# Minibinder mutations against a Bacillota VRR-NUC protein

A phenylalanine on a strand, with a helix and several loops nearby, is the landmark of this site on the VRR-NUC domain-containing protein from Bacillota. The binder is a helical miniprotein of 89 residues. All structures and effects on binding here are computed from a model's view of the interface, not measured.

Target sequence: MSESNLQTKCLKYLKSQHIYAVNIYGSGRTGKGTPDVLSCINGKFVAFEFKVGNNQMQPDQVIHKKRIEDSGGKHYTPRSIEEFKQIINQLKG

Starting binder: MSKEDELILDAIEEYMRLKERNPHLSLGEIFKRMMNPESPEYREMAEAVGGKAPLSPEEFAKIIAIAAYMVALSDSPEEAFEEYRRRFQ

The two are predicted to dock like this:
Amino acid sequence: MSESNLQTKCLKYLKSQHIYAVNIYGSGRTGKGTPDVLSCINGKFVAFEFKVGNNQMQPDQVIHKKRIEDSGGKHYTPRSIEEFKQIINQLKG
Amino acid sequence: MSKEDELILDAIEEYMRLKERNPHLSLGEIFKRMMNPESPEYREMAEAVGGKAPLSPEEFAKIIAIAAYMVALSDSPEEAFEEYRRRFQ
């Protein structure tokens, strides 16, 4: 499964759960380390960056995750639709 | 500075103004309101950025999301805009 296909499945799931999300992937101006999807879930600012296979977070992505979390937000790197659904269920509940 | 860069700067400044006026709201709550066409925050943000260029709803949403992300990484509008420039050069 490609990262694009994973992202599409996850966005469809968010719509099915009535969760507001903005897809910034594919803007042409997305820089290195910028997350793919931004959302607000249960009052929290949540960023998702989709990874497949052995792709790892770059050093600047690790720093960005820390800054988001220090601000009271959440940052996740789901690798499957199953993992993504688990994250969403935890955030809702 | 490009037109999109001007829109991002305007969105950053308005986002931080909304934070200051709404200290009880999280960044996520402000973001959600700015994405809701029925909210006053949406209209205020649309005035702040839309007067410089017509925007589709999709373009507006992306500008706001980028601004929200830069604001979440930063302590001031200046820092947020510099972070944006670093990433989108």

Each mutant is made from the best binder so far, called the working design, and compared with it. The starting binder has no reliable predicted placement on the target.

## Y69L

Binder Tyr69, in helix 4, has no assignable contacts yet. With leucine there, predicted binding holds steady. The mutant is also poorly placed, so the structure offers no explanation, and tyrosine stays.

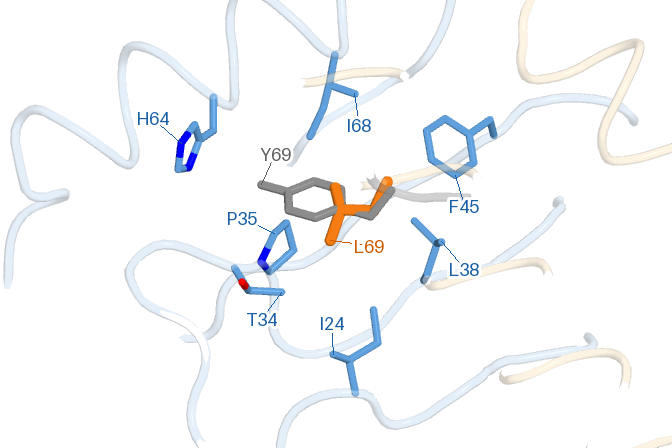
Y69L with target Pro35, Leu38 and Phe45, showing the old side chain in gray, the new one in orange and target residues in blue. Only one of the repeated predictions is pictured each time, with dashes for its possible hydrogen bonds; the discussion ignores those that don't recur across predictions.

## E4Q and K32I

These mutations remove charges from binder Glu4 in helix 1 and Lys32 in helix 2, neither with known partners. Modelled binding is on par with the working design. Gln4 hydrogen-bonds to the backbone of target Ser27, and Ile32 rests against target Cys40 and Gly43. These contacts bring no evident advantage, and neither mutation is kept.

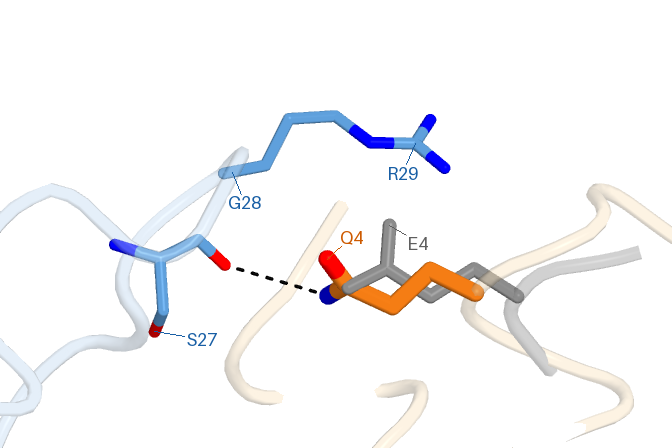
E4Q with target Ser27, Gly28 and Arg29.

## D5Q and G28W

Binder Asp5 in helix 1 loses its charge, and Gly28 in helix 2 gains a large ring; neither has defined contacts beforehand. The mutant is expected to bind less tightly and is dropped. Its placement remains uncertain, so contacts cannot explain why.

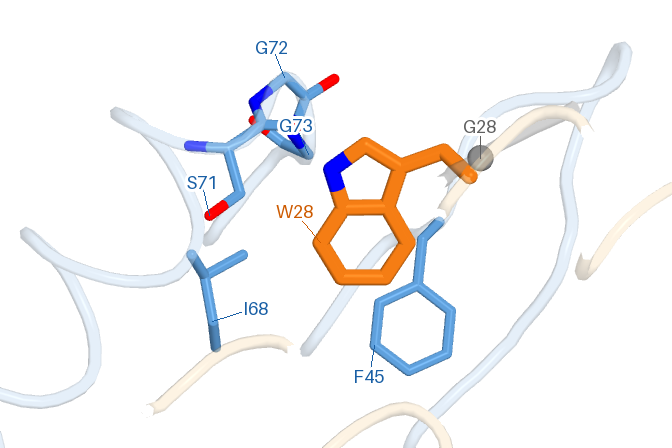
G28W near target Phe45, Ile68 and Ser71, with the old binder laid onto the new pose.

## L27V

Binder Leu27 in helix 2, also without defined contacts, becomes the shorter, branched valine. The predicted verdict is an improved binder, and L27V enters the working design. The complex now has a defined arrangement, with Val27 against target Phe45. The smaller side chain may let helix 2 settle beside that ring.

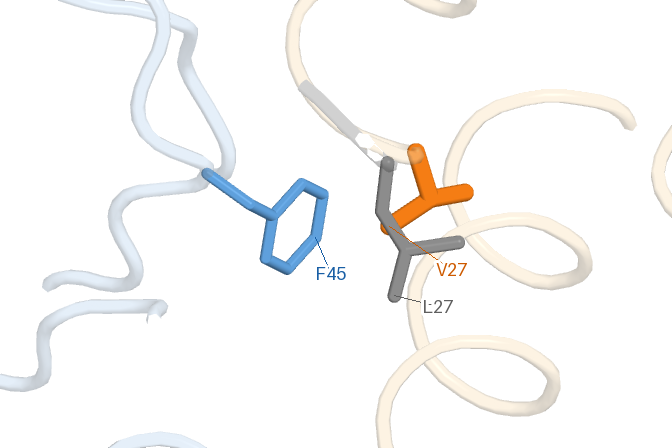
L27V with target Phe45.

## Y69L in the Val27 background

Binder Tyr69 now lies against target Pro35, Leu38, Phe45 and Ile68. Replacing it with leucine hurts computed binding, so tyrosine remains. Leu69 keeps the other partners but misses Phe45, and binder Ser26 loses its hydrogen bond to the backbone of target Gly43. In this arrangement, leucine probably covers too little of the hydrophobic patch.

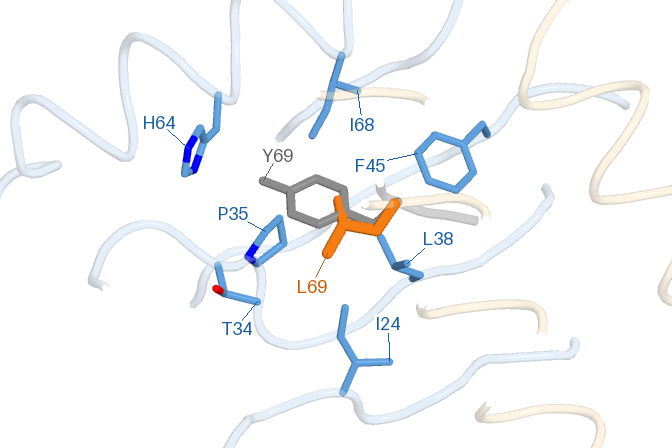
Y69L with target Pro35, Leu38, Phe45 and Ile68.

## E83F and F88V

In binder helix 5, Glu83 hydrogen-bonds to target His64, while Phe88 lies along target loop residues Thr30, Gly31 and Thr34. The double mutant is predicted to underperform the working design and is set aside. It cannot be placed reliably. The lost polar group, the lost ring or both could be responsible.

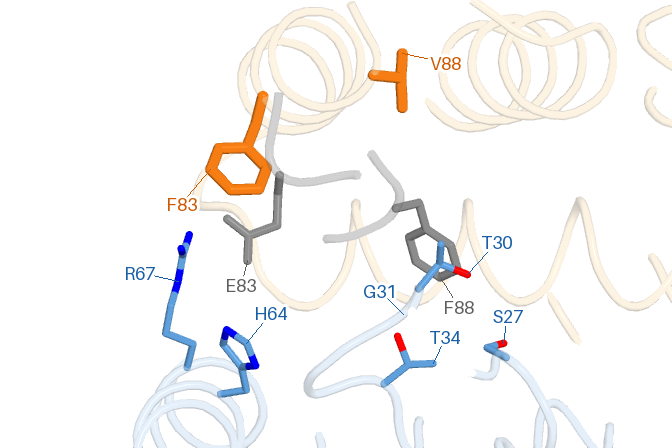
F88V and E83F near target Thr30, Gly31, Thr34 and His64, with the mutant laid onto the earlier pose.

## K32A

Binder Lys32 reaches from helix 2 to target Tyr20 and Cys40. On trimming it to alanine, predicted binding drops, and lysine stays. Ala32 only grazes target Cys40 and Gly43, and binder Ser26, Phe31 and Arg87 lose contacts too. Lysine's long hydrocarbon stem probably supplies useful packing.

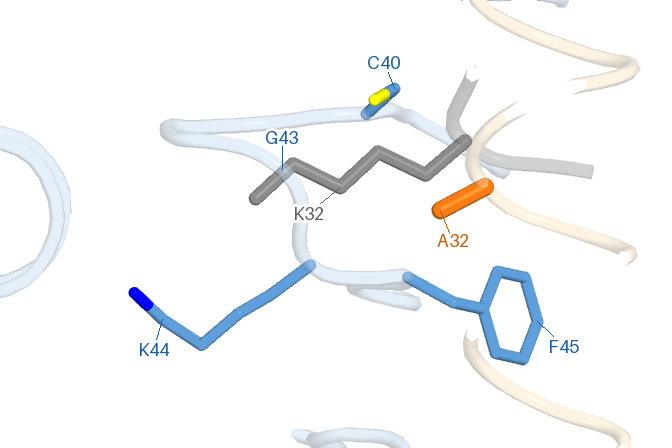
K32A near target Cys40 and Gly43, with the old binder laid onto the new pose.

## A65E

Binder Ala65 in helix 4 touches Val22 on a target strand. With glutamate, modelled binding is far worse than that of the working design, which stands. The mutant has no dependable placement, plausibly because a charge is costly to bury against a nonpolar surface.

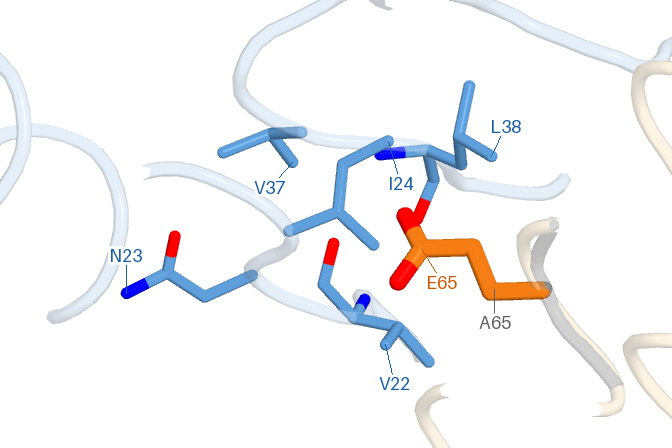
A65E near target Val22, Ile24 and Leu38, with the mutant laid onto the earlier pose.

## E79S

Binder Glu79 in helix 5 forms a salt bridge with target Arg67. With serine, the binder is expected to bind less tightly, so glutamate is retained. The placement becomes uncertain, suggesting that the charge pair helps orient the binder.

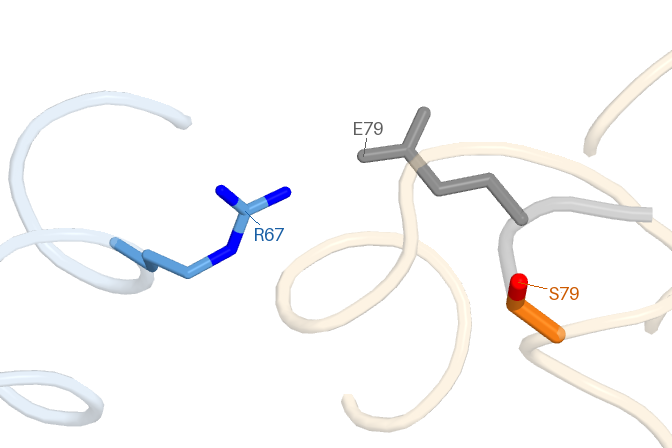
E79S with target Arg67.

## A72E

Binder Ala72 in helix 4 touches target Phe45, and its backbone hydrogen-bonds to target Ser71. The computed verdict on glutamate is a severely impaired binder, which is not kept. No clear arrangement emerges. A carboxylate probably fits badly against the aromatic ring, where it would shed water with little compensation.

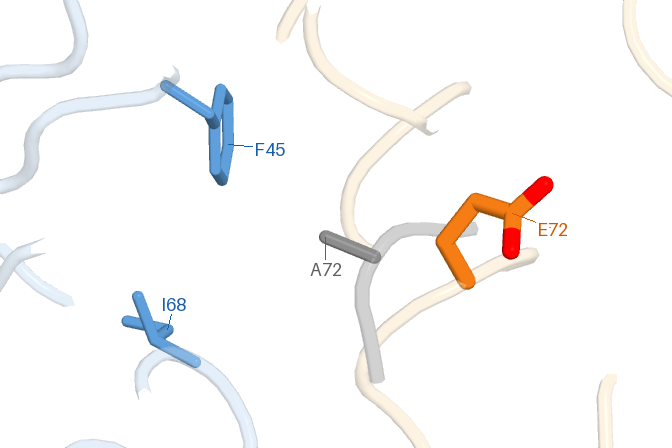
A72E with target Phe45 and Ile68.

## A65L and A72I

Both helix 4 alanines become larger hydrophobic residues: Ala65, which touches target Val22, and Ala72, which meets target Phe45 and Ser71. The mutant is predicted to outperform the working design by a wide margin, and both mutations are carried forward.

Leu65 spreads across target strand residues Ala21, Val22, Leu38, Ser39 and Phe45. Ile72 fits between target Phe45 and helix residues Arg67, Ile68 and Ser71, with a backbone hydrogen bond to Arg67.

The binder also shifts. Its Ser26 trades the backbone of target Gly43 for that of Ser71, and its Gly28 gains a backbone-to-backbone hydrogen bond with Ser71. Binder Phe31 moves from target Val22 and Ser39 to Cys40. Fuller packing around Phe45 is the likely benefit, though neither mutation can be credited alone.

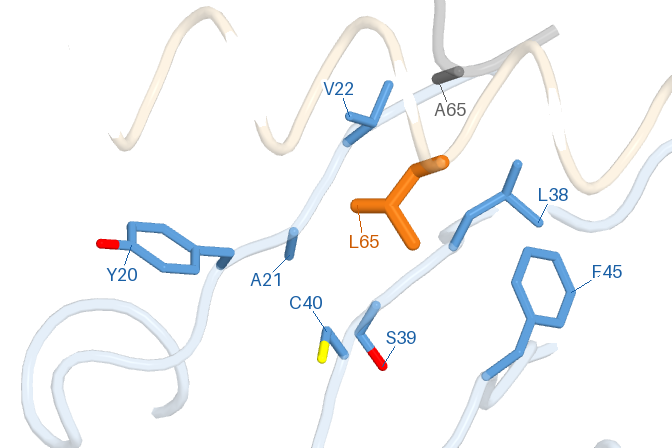
A65L with target Ala21, Val22, Leu38, Ser39 and Phe45.

## S26K and Y69L

Binder loop residue Ser26 bonds to the backbone of target Ser71. Binder Tyr69 now hydrogen-bonds to target Thr34 and His64 and covers Thr34, Pro35, Leu38 and Phe45. Together, the mutations neither help nor hurt predicted binding, and are not adopted.

Lys26 leans on target Ser71, while Leu69 keeps the packing partners without the hydrogen bonds. Leucine now reaches Phe45, which may explain why it is tolerated here, although compensation by Lys26 is possible.

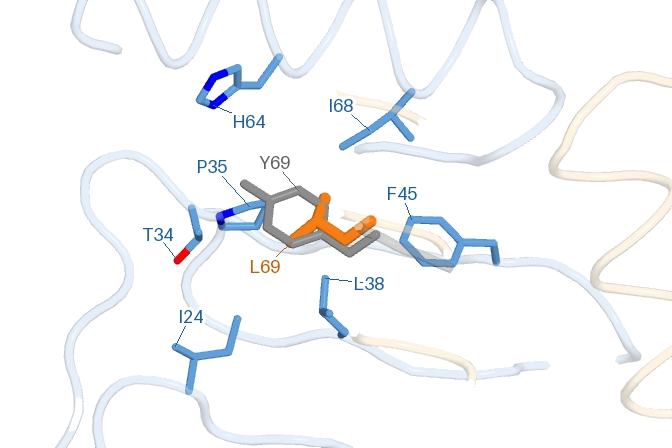
Y69L with target Thr34, Pro35, Leu38, Phe45 and His64.

## A61Y

Binder Ala61 in helix 4 sits against target Tyr20. With tyrosine in its place, modelled binding falls, so alanine stays. Tyr61 finds no additional partner, and binder Leu65 loses touch with target Ala21. The bulky ring may lift the helix off the strand.

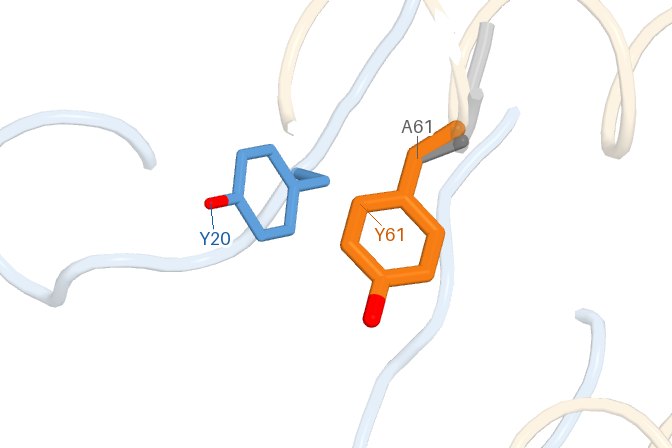
A61Y with target Tyr20.

## I72R and S74L

Binder Ile72 is wedged between Phe45 and the helix of the target, while binder loop residue Ser74 only brushes target Arg67. Predicted binding after both mutations is far worse than that of the working design, and they are discarded. The mutant has no reliable placement. As with A72E, charge at position 72 is a likely cause, but Leu74 may contribute.

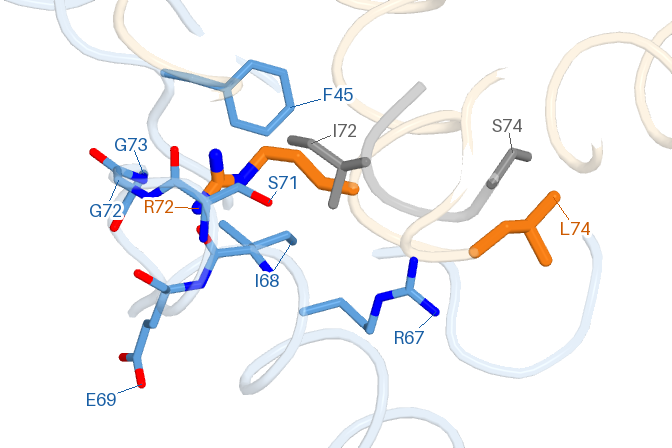
I72R and S74L near target Phe45, Arg67, Ile68 and Ser71, with the mutant laid onto the earlier pose.

## S26K and E82R

Binder Ser26 bonds to the backbone of target Ser71, whereas Glu82 in helix 5 has no consistent partner. The mutant is expected to bind just as tightly, leaving the working design unchanged. Lys26 hydrogen-bonds to the backbone of target Asp70 and rests on Ser71, while Arg82 finds no lasting contact. One backbone bond seems to substitute for another.

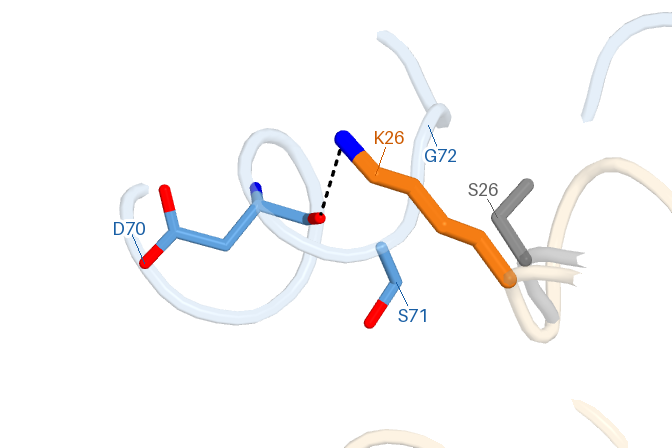
S26K with target Asp70, Ser71 and Gly72.

## G28K and Y69R

Positive charges replace binder Gly28, whose backbone pairs with that of target Ser71, and Tyr69, which covers the target's hydrophobic patch and bonds to its Thr34 and His64. The predicted verdict is a greatly impaired binder, and neither mutation is kept. The placement becomes uncertain. Lysine may obstruct the close backbone approach, arginine may bury a charge, or both.

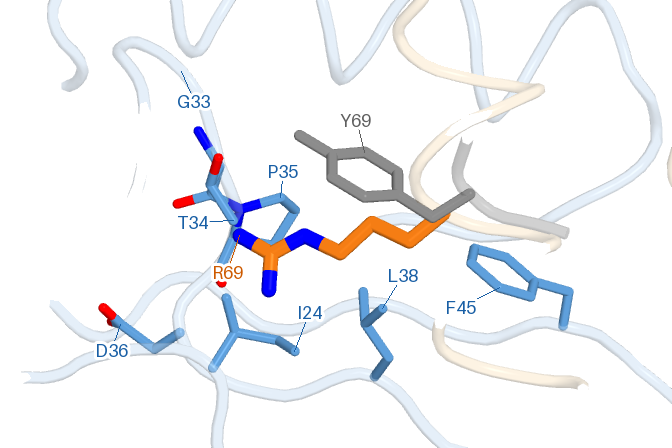
Y69R near target Thr34, Pro35, Leu38 and Phe45, with the mutant laid onto the earlier pose.

## F31L

Binder Phe31 in helix 2 spans target Cys40, Gly43, Lys44 and Phe45. Leucine hurts computed binding badly, so phenylalanine remains. Leu31 reaches only Phe45, and the bond from binder Ser26 to target Ser71 disappears. Hydrophobicity alone seems insufficient here: the broad, flat ring covers a surface that leucine cannot.

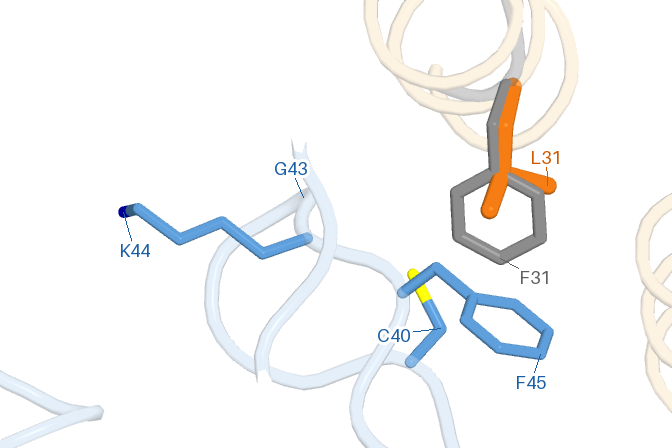
F31L with target Cys40, Gly43, Lys44 and Phe45.

## R87E

Binder Arg87 in helix 5 rests on target Gly31 and hydrogen-bonds to the backbones of target Gly31 and Lys32, as well as to Thr34 and His64. The charge-reversed mutant is predicted to underperform the working design and is dropped. Glu87 merely skims target Arg29, Thr30 and Gly31. The likely reason is that glutamate is shorter and cannot donate hydrogen bonds as arginine does.

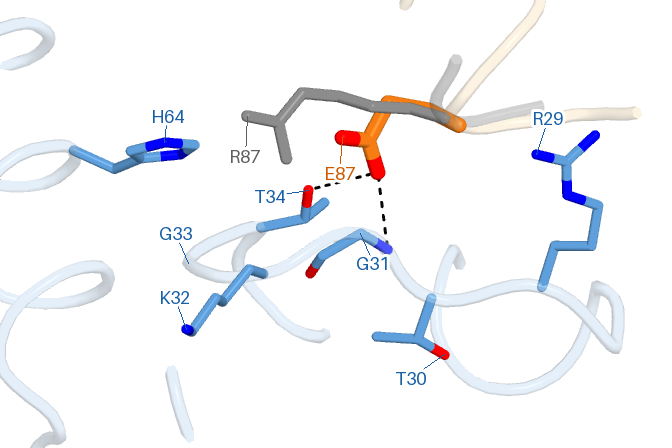
R87E with target Arg29 through Thr34 and His64.

## K32S and F88I

Binder Lys32 now touches target Gly43, and binder Phe88 touches target Ile24. With both made smaller, predicted binding drops sharply, and the working design stands. Ser32 still meets Gly43, but Ile88 has no stable partner.

The binder's Ser26 and Gly28 lose their bonds to target Ser71, and its Phe31 leaves target Cys40. Target Arg29 gains salt bridges with binder Glu4 and Asp5 but lies near the like charge of binder Lys62. This rearrangement probably costs more than it returns, though the two mutations' shares cannot be separated.

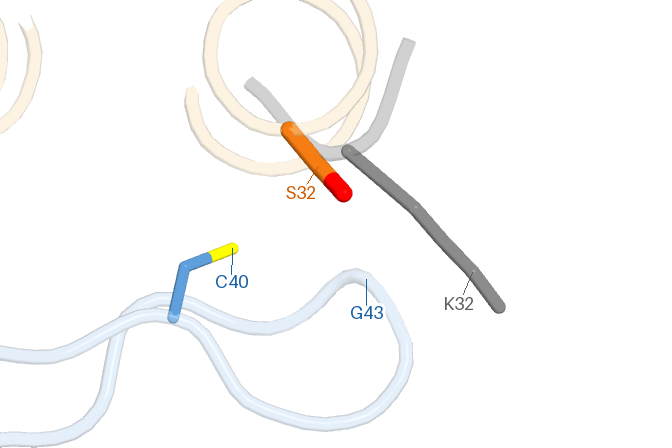
K32S near target Cys40 and Gly43, with the old binder laid onto the new pose.

## The design with L27V, A65L and A72I

The best design overall carries L27V, A65L and A72I. It is predicted to bind far better than the start, with a confidently modelled interface.

Final binder: MSKEDELILDAIEEYMRLKERNPHLSVGEIFKRMMNPESPEYREMAEAVGGKAPLSPEEFAKIILIAAYMVILSDSPEEAFEEYRRRFQ

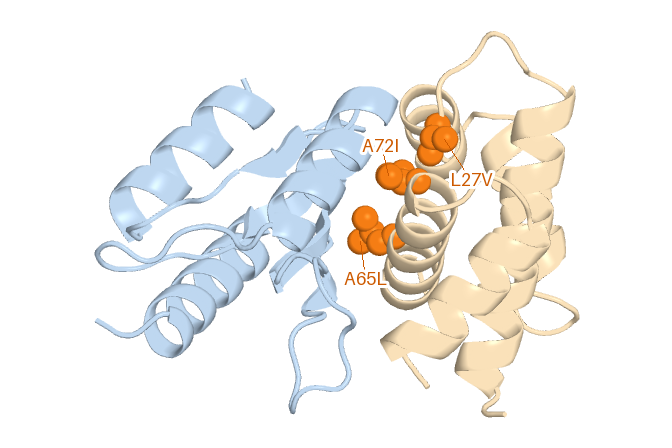
The final complex, with the target in pale blue, the binder in pale orange and the side chains from L27V, A65L and A72I as orange spheres.

## What the target wants

The predictions favor hydrophobic coverage of target Phe45 and its neighbors. Binder helix 4 supplies Leu65, Ala68, Tyr69 and Ile72, and helix 2 adds the ring of Phe31. Large aliphatic residues suit positions 65 and 72 as a pair. Tyrosine is the safer choice at 69, since tolerance of leucine depends on context. Valine is favored over leucine at 27, although its contact with Phe45 does not persist in the final interface.

Around this core, the models favor binder Arg87 bonding to the target loop, and binder Gly28 close to the backbone of target Ser71. They also pair target Arg67 with a binder acid, first Glu79 and finally Asp75. Binder Lys32, Phe88 and the small Ala61 are best retained, while positions 26 and 82 appear more permissive.

The predictions argue against charge at binder positions 65, 69 and 72, bulk at 28 or 61, and smaller side chains at 31, 32 or 88. The warnings for 28, 69 and 88 rest on double mutants and are less certain.